User: The target is a type II toxin-antitoxin system HicA family toxin: MQLRNVLKELQKQGLQIISSHKGFSRHVIEVAGKAPAHLPVLTETKNGQTRQVRPAKLHGQIIIFIER

The starting nanobody, numbered sequentially along its chain, is: EVQLVESGGGLVQPGGSLRLSCAASGRNFSRYLMAWFRQAPGQEREFVAGILPVGDIKLYADSVRGRFTNSRDNSKNTLYLQMNSLRAEDTAVYYCAAGGDAEVVNLAAVEAYDYWGQGTLVTVSS

Every structure and binding effect here is predicted by a model rather than measured.

For the variant with p.Arg31Met and p.Val54Ile, which way does binding move?

Expert: Predicted binding shows no clear shift, so the starting design remains the baseline. In CDR1, Met31 lies against target Phe24 just as arginine does, and in CDR2, Ile54 keeps valine's contacts with target Gly23 and Val28. Both replacements offer a nonpolar surface to the same partners, which may be why little changes.

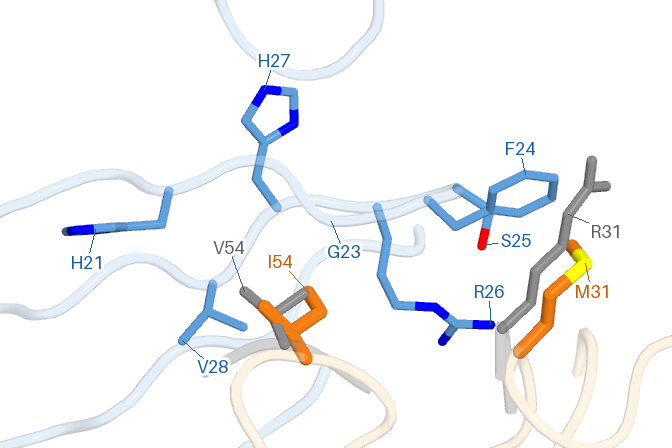
The p.Val54Ile and p.Arg31Met sites near target Gly23, Phe24 and Val28, with old side chains gray, new ones orange and target residues blue. Each close-up shows one of several predicted models, with close polar atoms joined by dashes; the text goes by what most predictions agree on, which may be fewer bonds.

User: What are p.Arg31Tyr and p.Leu107Gly together likely to do to binding?

Expert: Likely diminish it greatly, and the baseline stands. Binder Arg31 normally touches target Phe24, while Leu107 in CDR3 covers target Pro55, Ala56 and Lys57. The variant cannot be placed reliably, so its contacts are unknown. Glycine removes a hydrophobic side chain and loosens the loop, a plausible cause, but the tyrosine could share the blame.

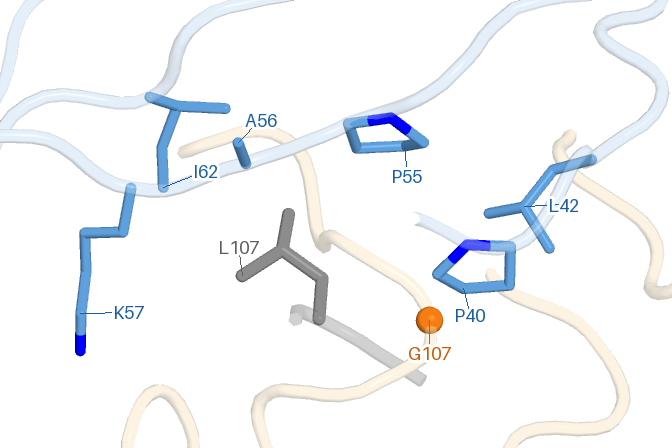
The p.Leu107Gly site with target Pro55, Ala56 and Lys57.

User: Before I put p.Leu52Asn on the order sheet, does it hurt binding?

Expert: Yes, predicted binding suffers, so leucine stays. Binder Leu52 in CDR2 rests on target Val28 and Ile62, two hydrophobic strand residues. The asparagine variant has no trustworthy arrangement to inspect, but a polar amide is presumably a poor match for that greasy patch.

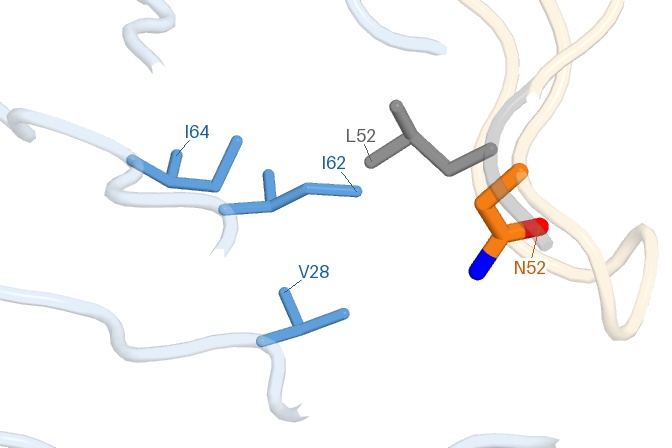
The p.Leu52Asn site with target Val28, Ile62 and Ile64.

User: In which direction does p.Val105Asp take binding?

Expert: Sharply upward in the prediction, and this variant becomes the baseline. Binder Val105 in CDR3 makes a hydrogen bond between its backbone and that of target Lys57. Asp105 keeps it, while also leaning on target His38 and hydrogen bonding to it. A carboxylate can accept a hydrogen bond where valine's side chain cannot, which probably explains the gain.

Some contacts disappear along the way: binder Leu52 with target Val28, binder Leu107 with target Lys57, and the bond from binder Glu103 to the backbone of target Gly60.

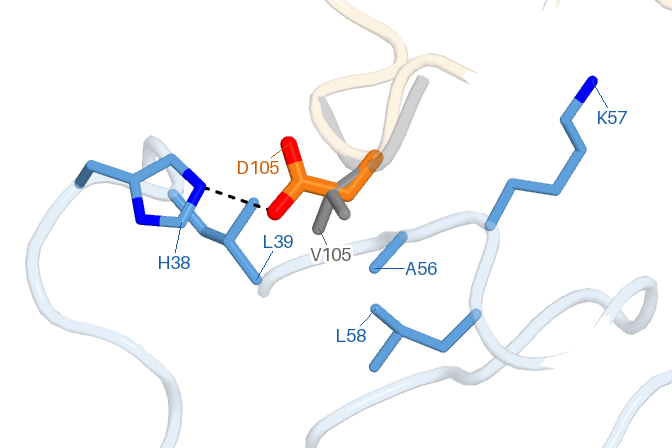
The p.Val105Asp site with target His38 and Lys57.

User: What is p.Asn106Tyr likely to do?

Expert: Likely weaken binding severely, so it is dropped. In the baseline, Asn106 of CDR3 sits against target Pro40. With tyrosine, the model finds no dependable binding position. The large aromatic ring may not fit where the short amide does, though there are no new contacts to confirm that.

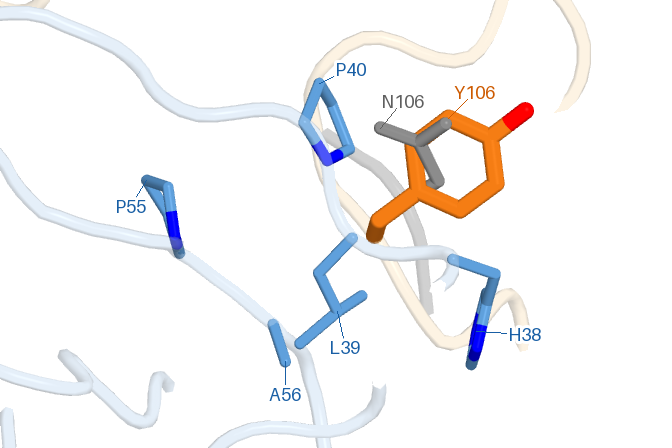
The p.Asn106Tyr site with target His38, Leu39 and Pro40.

User: Would ordering p.Leu107Tyr cost me any binding?

Expert: Yes, binding is expected to suffer, and the baseline keeps leucine. Binder Leu107 contacts target Pro55 and Ala56. Tyr107 holds on to Pro55 but exchanges Ala56 for target Ile62. This suggests that a branched aliphatic side chain fits the strand better than a longer, rigid ring with a polar tip.

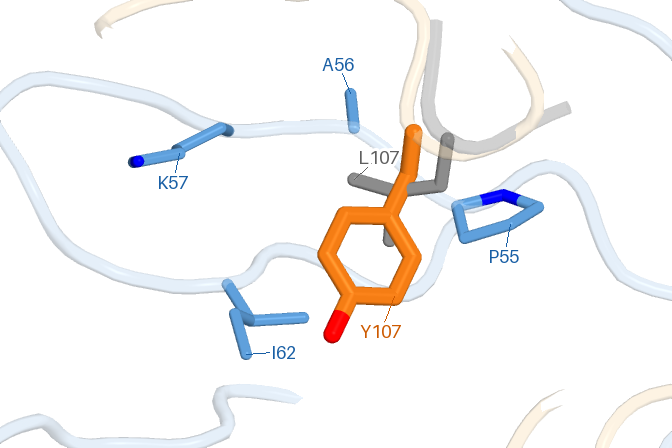
The p.Leu107Tyr site with target Pro55, Ala56 and Ile62.

User: For p.Leu33Phe with p.Gly99Asp, what is the direction of any change?

Expert: Upward: computed binding improves, and both mutations join the baseline. Neither original residue has a consistent target contact. Now Asp99 in CDR3 forms salt bridges with target Arg26 and Lys57, while Phe33 in CDR1 only grazes target Arg26 and Ile62.

Nearby, a backbone hydrogen bond to target Arg26 passes from binder Gly100 to binder Arg31. Binder Leu52 regains target Val28, binder Asn106 picks up target Leu39, and binder Pro53 loses target Ile62. A negative charge meeting two positive side chains is the most plausible source of the gain, but this variant does not separate the mutations.

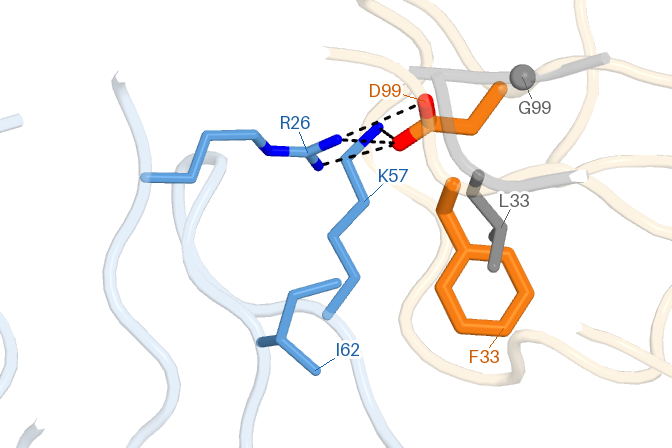
The p.Gly99Asp and p.Leu33Phe sites with target Arg26, Lys57 and Ile62.

User: What should I expect from p.Asp101Glu?

Expert: Likely no effect on binding, so the baseline is unchanged. This CDR3 residue only brushes target Lys57, whether it is aspartate or glutamate. The charge is the same, and the extra methylene finds no new partner.

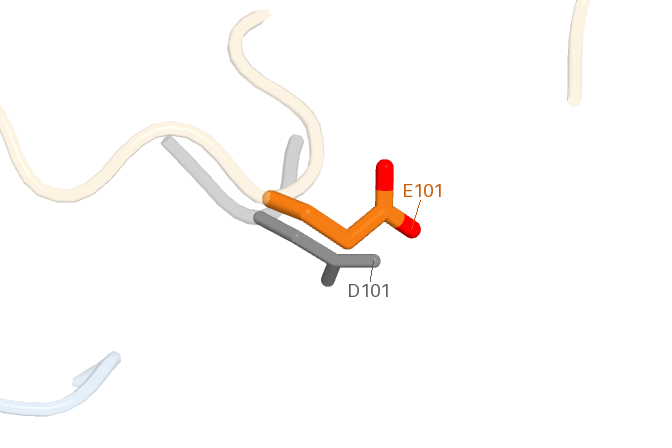
The p.Asp101Glu site, with no target residue near enough to be drawn.

User: Before I order p.Lys58Thr, does it harm binding?

Expert: No, it is predicted to help, and Thr58 enters the baseline. Either residue at this CDR2 position pairs its backbone with that of target Thr45 through a hydrogen bond. Elsewhere, binder Pro53 recovers its contact with target Ile62. Threonine favors an extended backbone and might steady the pairing, but the unchanged local contact does not itself explain the improvement.

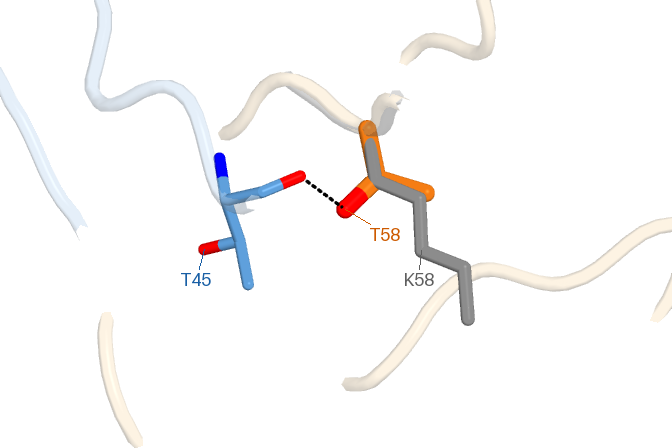
The p.Lys58Thr site with target Thr45.

User: Which way does binding go with p.Leu52Tyr plus p.Val54Pro?

Expert: Downward: modelled binding deteriorates, and neither is kept. In CDR2, Tyr52 retains leucine's contact with target Val28 and adds target Ile62 and Ile64. Pro54 meets target Phe24, giving up valine's hold on target Gly23 and Val28. Binder Phe33 and Pro53 both lose target Ile62, although binder Leu59 gains target Leu42. The ring may displace its neighbors, or a second consecutive proline may reshape the loop.

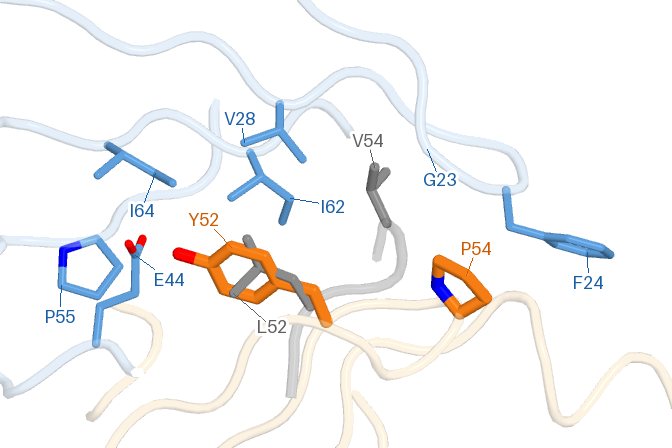
The p.Leu52Tyr and p.Val54Pro sites with target Gly23, Phe24, Val28, Ile62 and Ile64.

User: What is the likely effect of p.Ala108Tyr?

Expert: A large predicted loss of binding, so alanine stays. Binder Ala108 in CDR3 touches target Pro40. Tyr108 reaches target Leu42 as well, as does binder Leu59. However, binder Asn106 comes away from target Leu39 and Pro40, and binder Leu107 loses a contact with target Ile62. The extra bulk seems to pry the neighboring part of CDR3 off the surface.

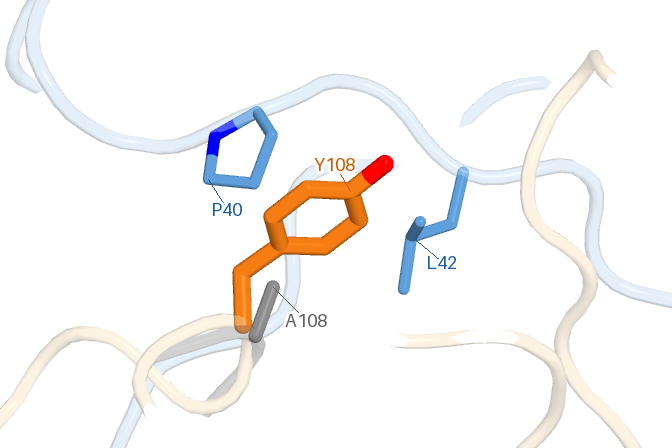
The p.Ala108Tyr site with target Pro40 and Leu42.

User: If p.Ile57Thr goes on the order sheet, does binding suffer?

Expert: No, it is essentially neutral in the prediction, and the baseline keeps isoleucine. Binder Ile57 in CDR2 lies along target Glu44 and Lys46. The smaller threonine reaches only Glu44, while binder Val54 gains a contact with target Lys22. The Lys46 contact appears either minor or easily offset.

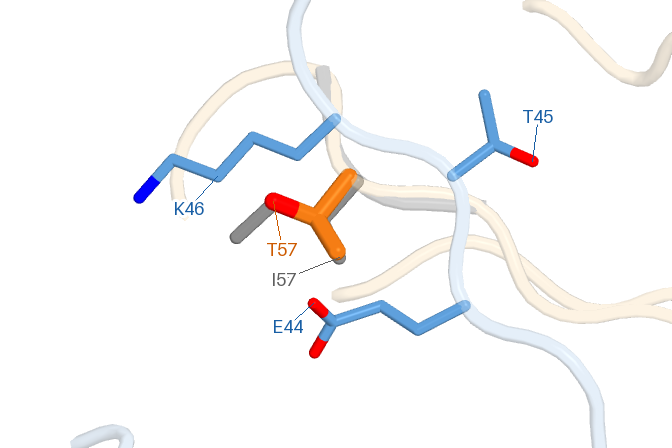
The p.Ile57Thr site with target Glu44, Thr45 and Lys46.

User: Does p.Asn106Asp move binding up or down?

Expert: Neither, as far as the prediction shows, so Asn106 remains. In this CDR3 position, both residues nestle against target Leu39 and Pro40. Aspartate has nearly the shape of asparagine, so alongside the poor tyrosine result, this suggests that size matters more than charge here.

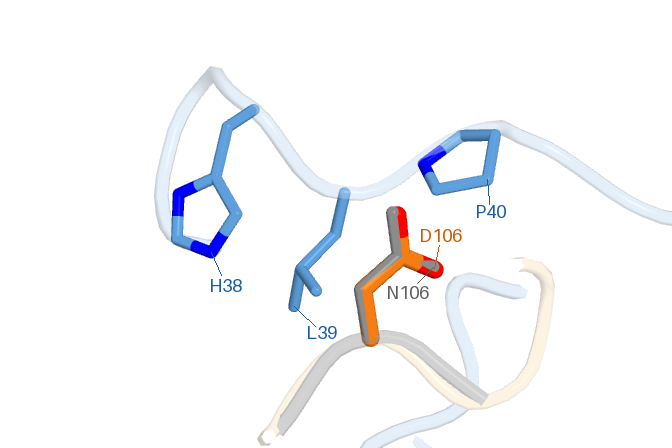
The p.Asn106Asp site with target His38, Leu39 and Pro40.

User: What is p.Phe33Pro likely to do to binding?

Expert: Likely diminish it, leaving the baseline as it is. Binder Phe33 in CDR1 contacts target Ile62, whereas Pro33 contacts target Arg26. Binder Arg31 gains target Phe24, but binder Gly100 loses its backbone hydrogen bond to target Lys57. Proline restricts the backbone and lacks an amide hydrogen, so it may disturb how CDR1 supports the adjacent CDR3.

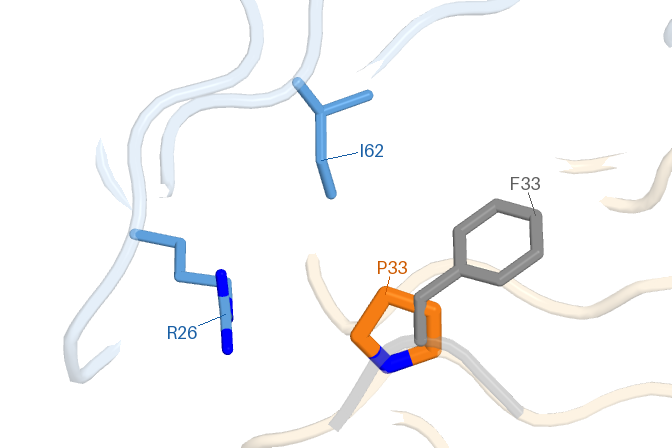
The p.Phe33Pro site with target Arg26 and Ile62.

User: Before I order p.Leu52Tyr on its own, does it hurt?

Expert: Yes, computed binding suffers, and Leu52 stays. Binder Tyr52 keeps leucine's contact with target Val28, adds target Ile64 and hydrogen bonds to target Glu44. Binder Leu59 also gains target Leu42. These added contacts do not account for the decline, though fitting the larger ring may carry a cost. The result does show that tyrosine is unfavorable even without proline at binder position 54.

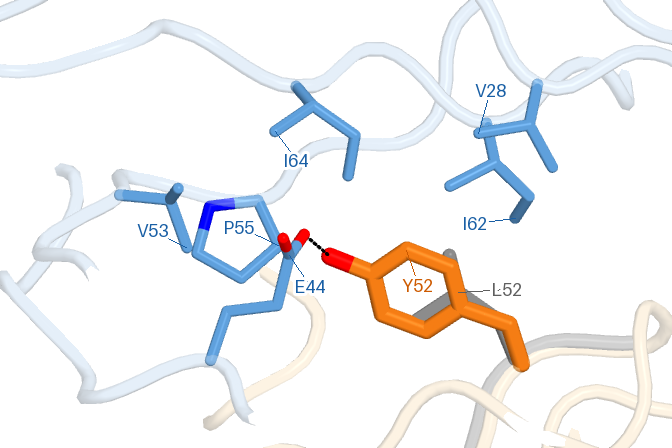
The p.Leu52Tyr site with target Val28, Glu44 and Ile64.

User: For p.Ala102Gly, what is the direction of any change?

Expert: There is no appreciable change in predicted binding, so alanine is retained. Both residues use their backbone at this CDR3 position to hydrogen bond with target Lys57. That bond needs no side chain, which probably makes the methyl group dispensable.

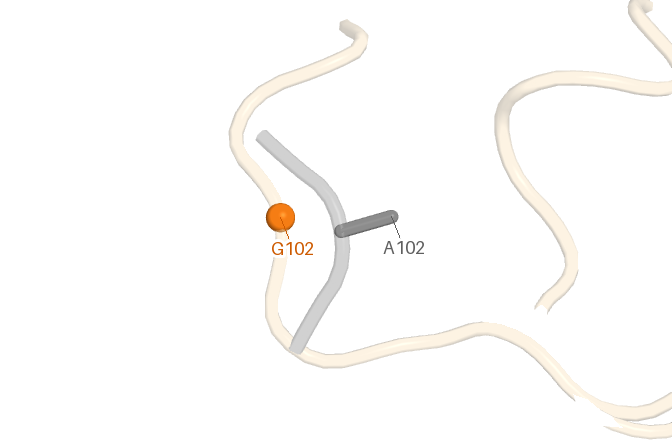
The p.Ala102Gly site, with no target residue close enough to be shown.

User: What are p.Ile57Thr and p.Asn106Asp likely to do in combination?

Expert: Likely nothing much to binding, and the baseline holds. The contacts repeat those of the single mutations: binder Thr57 keeps target Glu44 but loses Lys46, binder Asp106 stays on target Leu39 and Pro40, and binder Val54 gains target Lys22. Pairing these two tolerated changes reveals no hidden benefit.

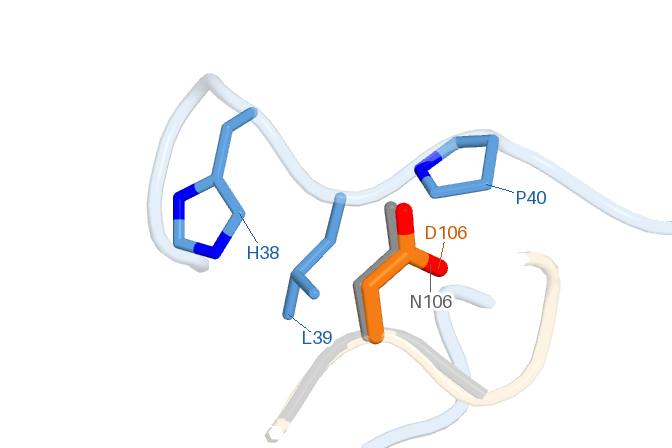
The p.Asn106Asp site in the paired variant, with target His38, Leu39 and Pro40.

User: Would p.Phe33Tyr with p.Asp99Glu hurt binding if I order them together?

Expert: Yes, binding is predicted to weaken, so neither is adopted. Binder Tyr33 lies against target Lys57, leaving phenylalanine's partner, target Ile62. Binder Glu99 preserves the salt bridges to target Arg26 and Lys57. Binder Arg31 and Leu59 gain target Phe24 and Leu42, respectively. The hydroxyl may redirect the ring, or the longer acid may bridge with poorer geometry, but the two effects cannot be told apart.

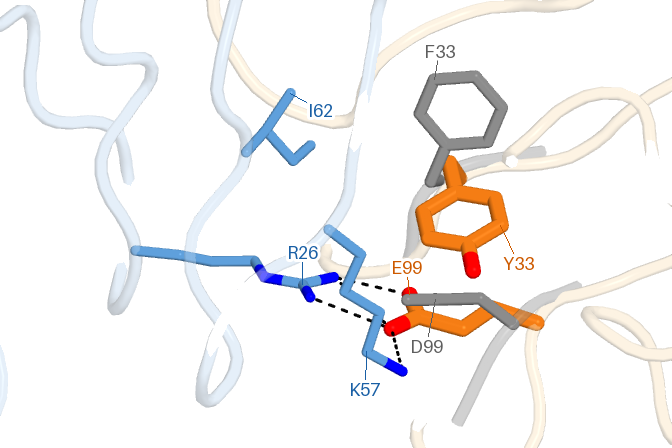
The p.Asp99Glu and p.Phe33Tyr sites with target Arg26, Lys57 and Ile62.

User: Which way does p.Phe33Met shift binding?

Expert: Modelled binding stays about level, and Phe33 remains. Binder Met33 gives up the ring's contact with target Ile62 and only skims target Arg26. Binder Val54 gains target Lys22 and binder Leu59 gains target Leu42, while binder Asn106 loses target Leu39. An aromatic ring seems unnecessary here, which fits the idea that Asp99 supplies much of the gain from p.Leu33Phe with p.Gly99Asp, without proving it.

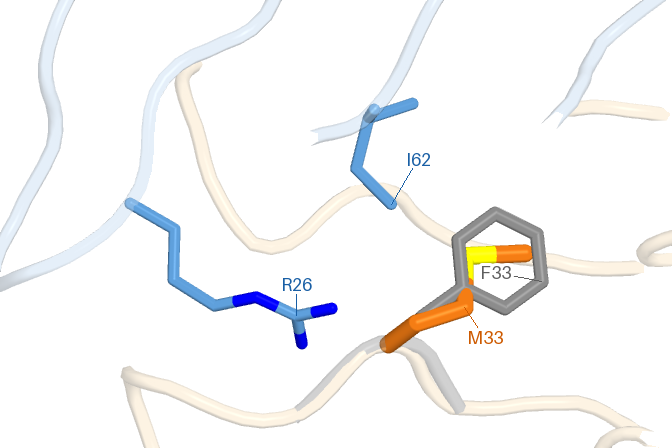
The p.Phe33Met site with target Arg26 and Ile62.

User: Which design comes out best overall?

Expert: The one carrying p.Leu33Phe, p.Lys58Thr, p.Gly99Asp and p.Val105Asp. It is predicted to bind far better than the starting nanobody, and its interface is modelled with confidence.

Its sequence is: EVQLVESGGGLVQPGGSLRLSCAASGRNFSRYFMAWFRQAPGQEREFVAGILPVGDITLYADSVRGRFTNSRDNSKNTLYLQMNSLRAEDTAVYYCAADGDAEVDNLAAVEAYDYWGQGTLVTVSS

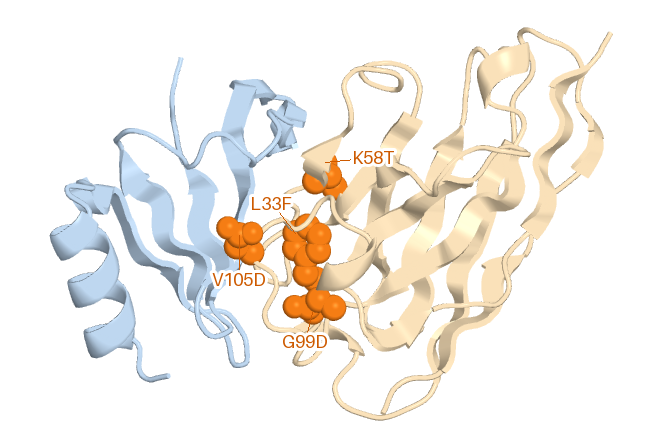
The whole final complex, with the target pale blue, the binder pale orange and the side chains that differ from the start as orange spheres.

User: What does this target want from a binder?

Expert: The predictions favor short acidic side chains at two CDR3 positions. Binder Asp105 engages target His38 and gives the clearest single gain, while binder Asp99 bridges target Arg26 and Lys57. That lysine also bonds with the backbones of binder Gly100, Ala102 and Asp105, making it a focus of the interface. Placement appears to matter, since an added acid at binder position 106 brings no benefit.

They also favor moderately sized hydrophobic residues: binder Leu52 and Val54 on target Val28, binder Pro53 on target Ile62, and binder Leu107 across target Pro55, Ala56, Lys57 and Ile62. Binder Thr58 and Tyr60 pair backbones with target Thr45 and Thr43, with threonine preferred to lysine at 58. Beside target Pro40, compact binder residues fare best, namely asparagine or aspartate at 106 and alanine at 108. There is more latitude at binder position 33, which accepts phenylalanine or methionine, and modest changes at 57, 101 and 102 are tolerated.

In the binder, the predictions argue against tyrosine at 52, 106, 107 or 108, asparagine at 52 and proline at 33. Gly107 with Tyr31, Pro54 with Tyr52, and Glu99 with Tyr33 are also disfavored, though the evidence there concerns each pair. Added bulk can reach more of this target and still lower predicted binding, so side chains that fit without dislodging their neighbors look like the better choice.